Biochemist: What is the target, and where does the binder sit?

Structural biologist: It is a Pneumocystis protein containing a 4'-phosphopantetheinyl transferase domain. The binder, a nanobody, is modelled against helices and loops that mix hydrophobic side chains with many basic ones. All structures and binding outcomes here come from computation, not measurement.

Biochemist: The target sequence is: MIRGIGIDIVCTNRIIKIFERRRTFVEKFCKRILRIDEQNTRPDLNDKNRLIFWICTRWAAKEAAFKAINFKQKLRWKDIQICKYENNQPYIQLWNKGKQAEQMKLSISHDGDYVIAFVIW

The starting nanobody, our first parent sequence, is: EVQLLESGGGEVQPGGSLRLSCAASGFLIDVYDTSWYRQAPGKQREWVSEIDADGNIKYAESVKGRFTISRDNAKNTLYLQMSSLRAEDTAVYYCAKSYTPEPNSPPKHWGQGTLVTVKP

Folding the sequences together gives this model.
């Protein structure tokens, strides 16, 4: 049974502009938005294109997750973990009070200047 | 999806007080940075106050000491308590949701606004 769906689109150029304007953007994004295990997947800071894509995919996926739940559960950014199976297929692991909760299906696509994420709850 | 519905505007005399409310839906108000802006007739929209997700608060110098931003997480509502109102505070007041987690990013989502008129 599908309990909700969520979709979000992120324009990479907007994120690039923030990155260029603020040297601390990546650090603050990681500290405010990502779990530690997600932060450990960060690309090399010198690989700007991969870094921007990595930020945009996680941002879009977490936004889509909030929409799929439609705030029927009280979630914070760090309650949503972007994970991958061994075959690199992404999924979402939810956390509740420090313990693993349910999982959600996640699909991510990228073309040109846009990243889109789709989440099924 | 994201909706921001401002209310509480009206007419008030100089020195008076008003409390504006912003009912938010489609997101959690304590997960994002949220802010108040205002736009006087013929002028550009200007930033008034912000409360970030962690609860840190900032004010524009022109309103510091007179306005208080707050939120009620259970009601998902942002507030602006305005006191010692002056004629130059007359404007349409908007609440806004930040698009990114970084402060000072231009907001992407705006409400329809609520008019505050300070009459002599």

Numbering runs sequentially along each chain, without an antibody scheme. What does G to H at position 26 of the binder do?

Structural biologist: The mutant is predicted to bind more weakly. This CDR1 glycine only grazes target F71. Histidine may fit poorly there, but the mutant cannot be placed reliably enough to tell.

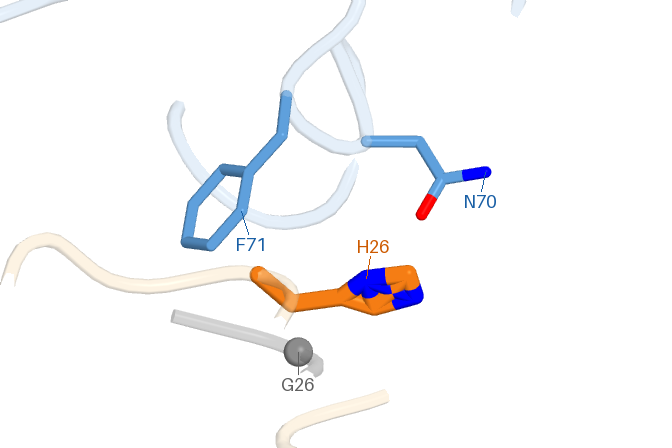
G to H at position 26 near target N70 and F71, with the old residue gray, the new one orange and target residues blue. Throughout, dashed lines are the polar contacts of just the one model drawn; the text follows the consensus of the predictions, so the two can differ.

Biochemist: And Y to K at position 99, in CDR3?

Structural biologist: Predicted affinity decreases. The tyrosine rests against target R14. Lysine's placement is uncertain, but a positive charge beside that arginine could be repelled.

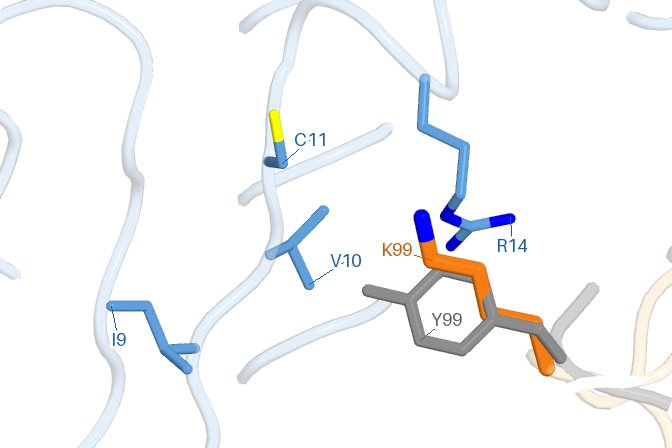
Y to K at position 99, overlaid on the parent pose, near target V10, C11 and R14.

Biochemist: What about S to G at position 105?

Structural biologist: That is predicted to impair binding. The CDR3 serine merely brushes target I18, and the mutant has no dependable pose, so contacts explain little. Glycine might loosen the loop.

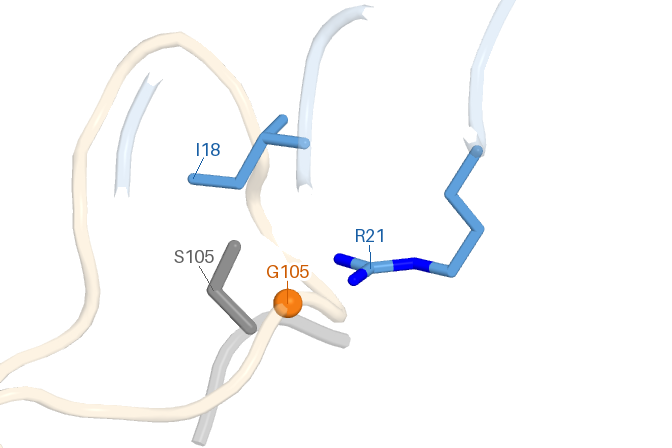
S to G at position 105, with target I18 and R21.

Biochemist: How does Y to V at position 32 fare?

Structural biologist: The modelled interaction gets weaker. This CDR1 tyrosine lies against target E63 and W77 and hydrogen-bonds to the glutamate. Valine's contacts are unresolved, but it has no hydroxyl and probably lacks the reach.

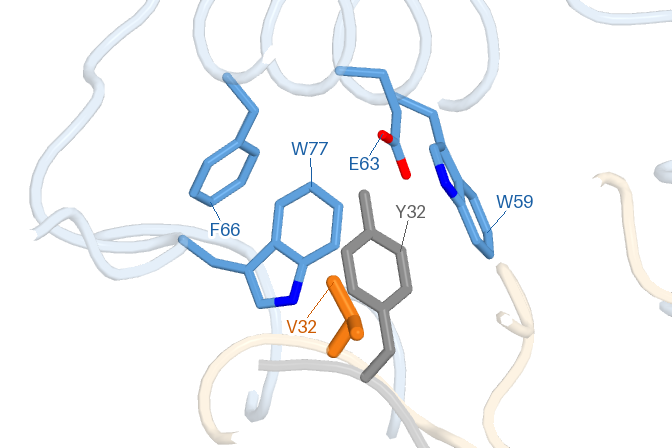
Y to V at position 32, with target W59, E63, F66 and W77.

Biochemist: And A to V at position 53, in CDR2?

Structural biologist: It is predicted to be damaging. Alanine makes only glancing contact with target R32. A branched side chain may crowd that spot, though no trustworthy pose shows it.

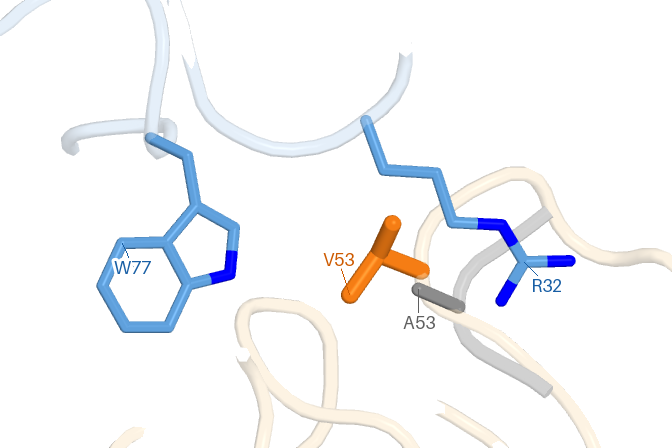
A to V at position 53, with target R32 and W77.

Biochemist: What happens with F to W at position 27?

Structural biologist: It is predicted to be tolerated, with no gain, so the parent sequence stays. The CDR1 phenylalanine sits against target F71, whereas tryptophan hardly meets it, suggesting that close packing here is dispensable.

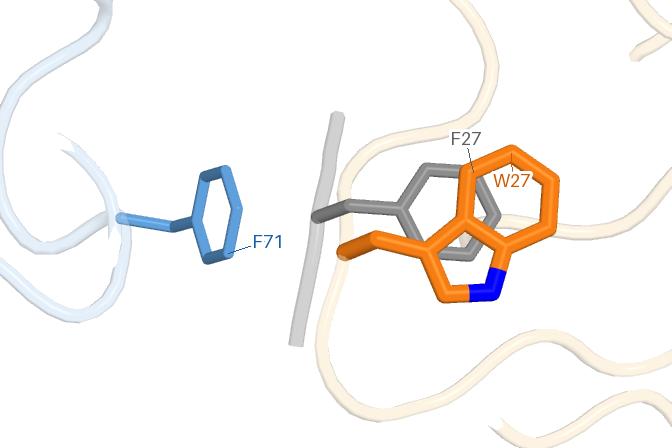
F to W at position 27, beside target F71.

Biochemist: And F to L at position 27?

Structural biologist: This mutant is predicted to bind more weakly, and its pose is uncertain. Losing contact with target F71 would not alone explain that, given the tryptophan result. Perhaps an aromatic ring helps shape CDR1.

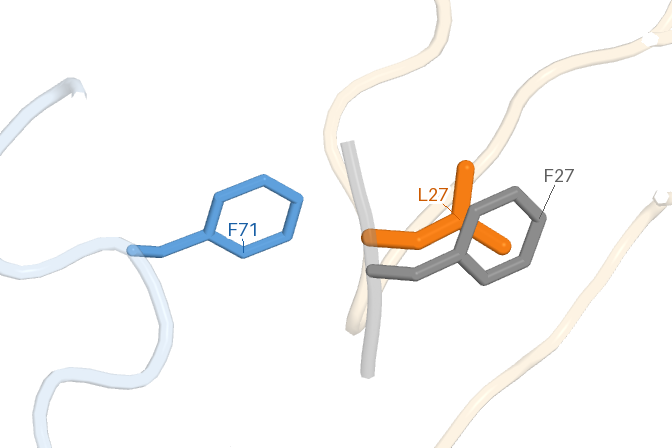
F to L at position 27, beside target F71.

Biochemist: What about D to Y at position 30 together with P to W at position 101?

Structural biologist: Predicted affinity is about the same, and neither change is kept. In CDR1, a salt bridge to target R76 gives way to packing against target K74 and R76. In CDR3, tryptophan retains proline's contacts with target I33 and W59, exchanges target F29 for F25, and loses a backbone hydrogen bond to target R32. Binder T100 and P103 gain contacts while binder L28 and Y99 lose some, so the effects may cancel.

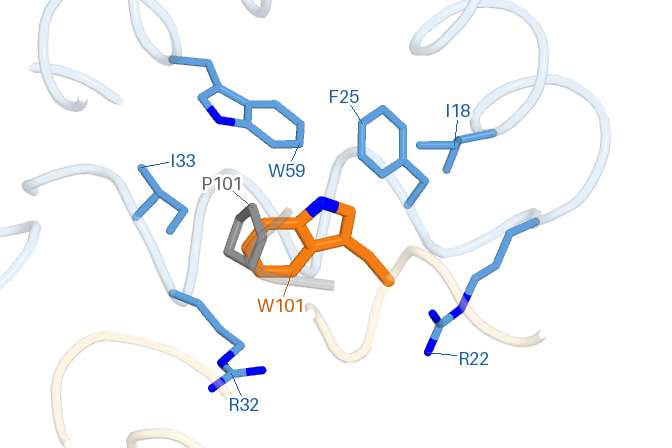
P to W at position 101, with the parent overlaid on the new pose, near target F25, R32, I33 and W59.

Biochemist: And V to F at position 31 with P to L at position 101?

Structural biologist: The pair is predicted to impair binding. Binder V31 nestles against target F66, R76 and W77, and binder P101 against target F29, I33 and W59. Larger residues may not fit, but the mutant's arrangement is unclear and neither change can be singled out.

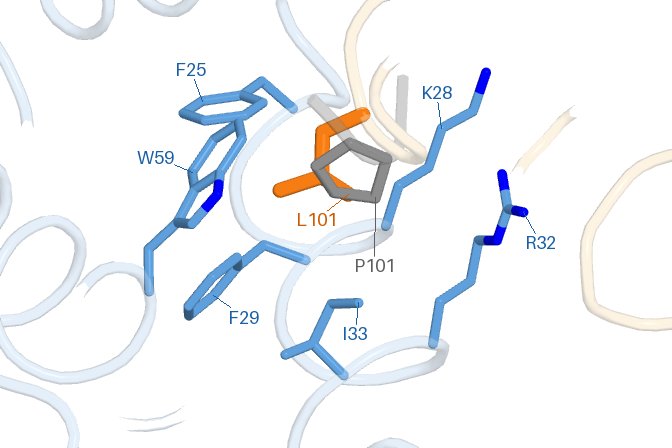
P to L at position 101, with target F29, R32, I33 and W59.

Biochemist: What about Y to E at position 99 with K to G at position 108?

Structural biologist: This mutant is predicted to bind much more tightly and becomes the parent sequence. Where tyrosine leaned on target R14, glutamate forms salt bridges with target R21 and R22 and touches target I18. The pose shifts: binder L28 gains target F66, and binder Y32 and T100 hydrogen-bond to target W59 and R22, respectively. Binder F27 and L28 lose their packing against target F71 and K74, respectively.

Position 108, also in CDR3, has no persistent target contact before or after. Both changes make the binder more negative, which plausibly suits this basic site, but the pair alone cannot apportion the credit.

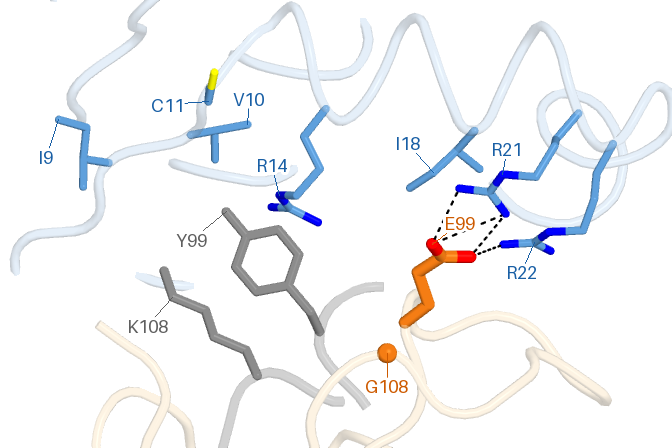
Y to E at position 99 and K to G at position 108, with target R14, I18, R21 and R22.

Biochemist: From there, what does E to Q at position 99 do?

Structural biologist: Predicted affinity decreases sharply, and no reliable pose emerges. Glutamine is about glutamate's size but cannot form salt bridges with target R21 and R22, which suggests that the charge itself matters.

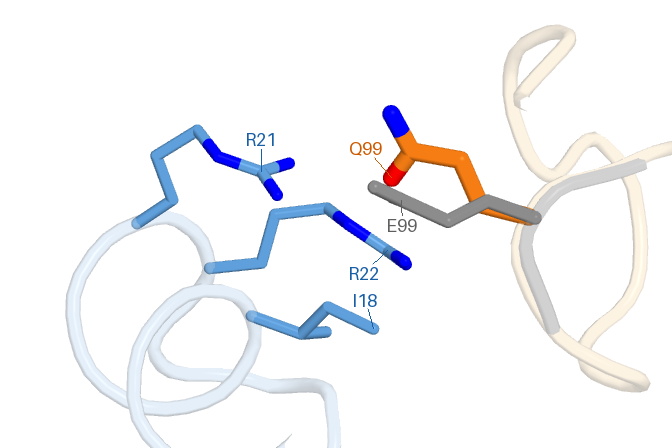
E to Q at position 99, overlaid on the parent pose, with target I18, R21 and R22.

Biochemist: And P to I at position 101?

Structural biologist: It is predicted to be very damaging. Proline now lies among target F29, I33, W59 and W77, with a backbone hydrogen bond to target R32. Isoleucine's placement is unsettled. Since it is hydrophobic too, proline's ring shape or backbone constraint may be what counts.

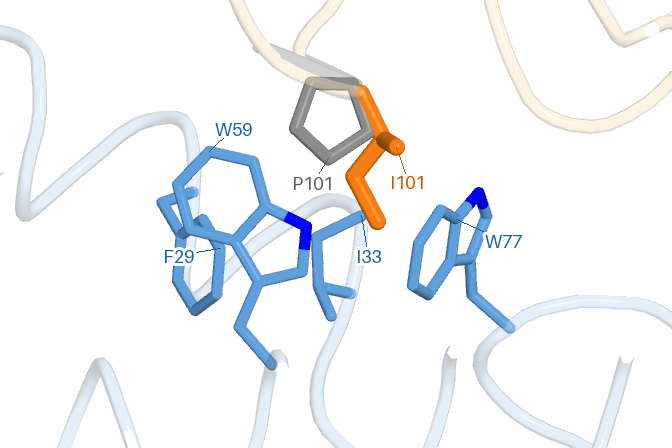
P to I at position 101, overlaid on the parent pose, with target F29, I33, W59 and W77.

Biochemist: How about L to Y at position 28?

Structural biologist: The modelled interaction gets much stronger, and this becomes the parent sequence. The CDR1 leucine contacts target F66, K67 and F71. Tyrosine packs against target F66, F71 and L75 and hydrogen-bonds to the backbone of target F71 and Q73. Its ring seems to suit the hydrophobic patch while its hydroxyl can secure the loop. Elsewhere, binder E99 leaves target I18, R21 and R22 for a salt bridge with target R14, and binder N104 gains a hydrogen bond to target K28.

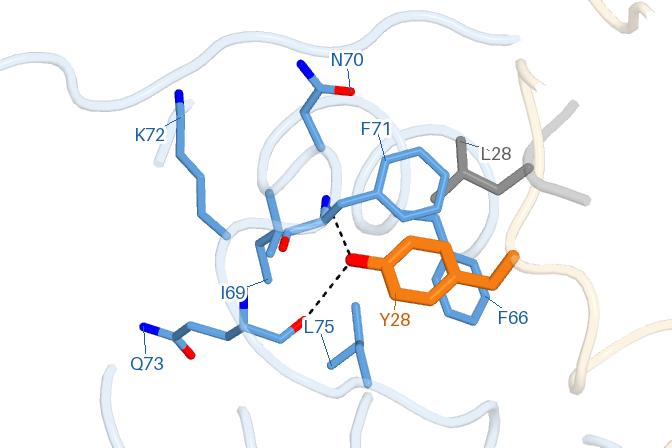
L to Y at position 28, with target F66, F71, Q73 and L75.

Biochemist: What about Y to L at position 28 with V to F at position 31?

Structural biologist: That mutant is predicted to bind far more weakly. Leucine keeps target F66 and F71 but gives up target L75 and the hydrogen bonds. Phenylalanine keeps target F66 and W77 but loses target R76, as does the backbone hydrogen bond from binder D30. Binder D52 gains a salt bridge to target R32. Removing the tyrosine could explain much of the drop, leaving phenylalanine's share unknown.

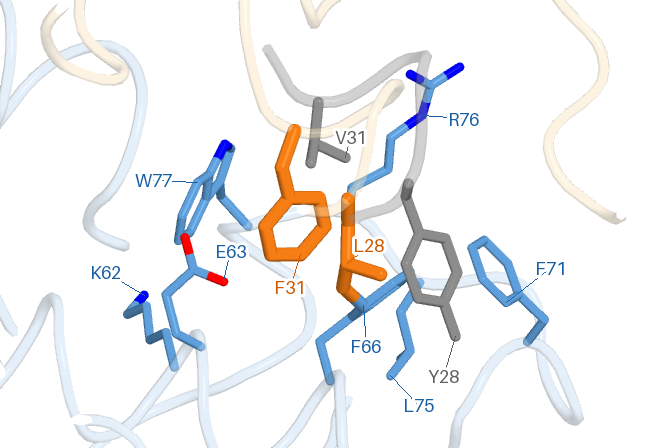
Y to L at position 28 and V to F at position 31, with target F66, F71, L75, R76 and W77.

Biochemist: And V to E at position 31?

Structural biologist: It is predicted to impair binding severely. Glutamate preserves valine's contacts with target R76 and W77 but not target F66. Hydrogen bonds also disappear from binder Y28 to target F71, and from binder D30 and A53 to target R76. A charge probably sits badly in this hydrophobic spot, even with arginine nearby.

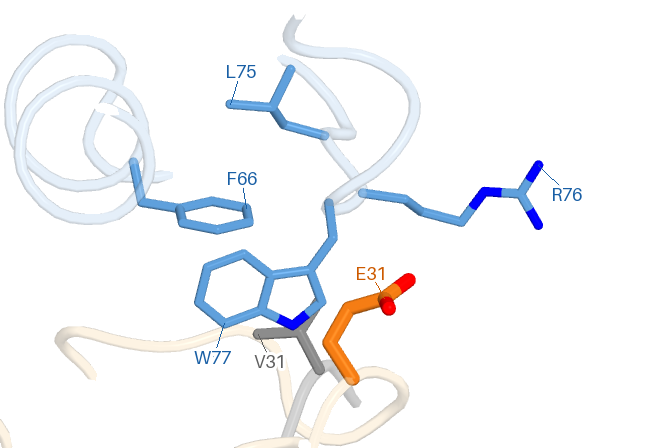
V to E at position 31, with target F66, L75, R76 and W77.

Biochemist: What does P to Y at position 103 do?

Structural biologist: The modelled interaction gets much weaker. This CDR3 proline rests on target K28 and R32, while tyrosine retains only the arginine. Binder Y28 also trades its contact with target L75 and its hydrogen bonds to the target backbone for contacts with target K67 and N70. The proline may therefore help position the whole binder.

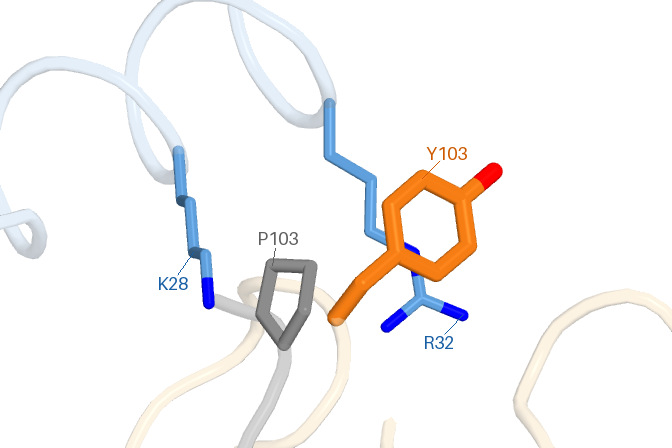
P to Y at position 103, with target K28 and R32.

Biochemist: And D to P at position 54?

Structural biologist: Predicted affinity decreases. The CDR2 aspartate forms a salt bridge with target R32, which proline can only lean against. Binder D52 takes over that bridge, but binder A53 loses its packing there, binder D30 its salt bridge to target R76, and binder Y28 its hydrogen bond to target Q73. Both lost charge and a stiffer backbone could contribute.

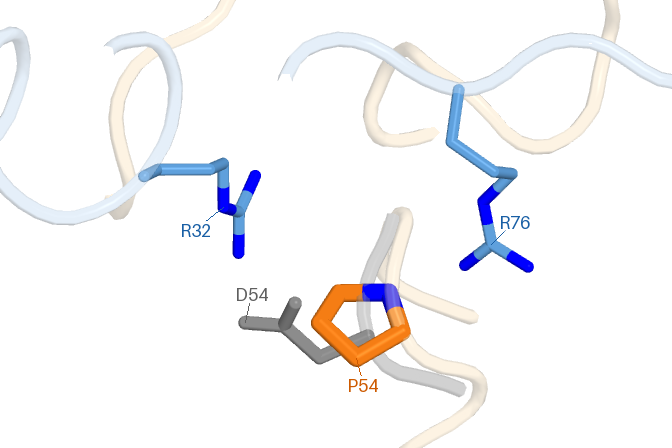
D to P at position 54, with target R32 and R76.

Biochemist: Which sequence ranks highest overall?

Structural biologist: The one carrying L to Y at position 28, Y to E at position 99 and K to G at position 108. It has a confidently modelled interface and is predicted to bind far more tightly than the start: EVQLLESGGGEVQPGGSLRLSCAASGFYIDVYDTSWYRQAPGKQREWVSEIDADGNIKYAESVKGRFTISRDNAKNTLYLQMSSLRAEDTAVYYCAKSETPEPNSPPGHWGQGTLVTVKP

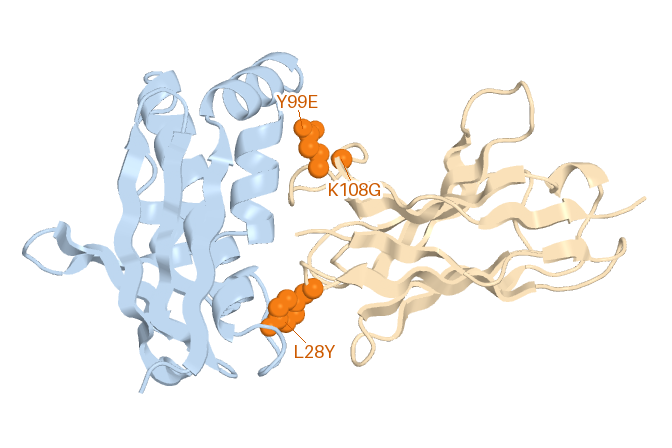
The final complex, with the target pale blue, the binder pale orange and side chains that differ from the start as orange spheres.

Biochemist: So what does this target want from a binder?

Structural biologist: In CDR1, the predictions favor tyrosine at 28 to pack and hydrogen-bond along the target's F71 loop, a small hydrophobic residue at 31 against target F66 and W77, and tyrosine at 32 reaching target E63 and W59. In CDR3, they favor prolines at 101 and 103, the former against target F29, I33 and W59.

Around that core, they favor acidic side chains facing arginines: binder E99 near target R14, R21 and R22, binder E102 at target R22, binder D33 and D54 at target R32, and binder D30 at target R76. Support is strongest for position 99, while G108 is never assessed alone.

They disfavor lysine or glutamine at 99, glutamate at 31, valine at 32, isoleucine at 101, tyrosine at 103 and proline at 54. Even at positions with little starting contact, they favor keeping binder G26, A53 and S105.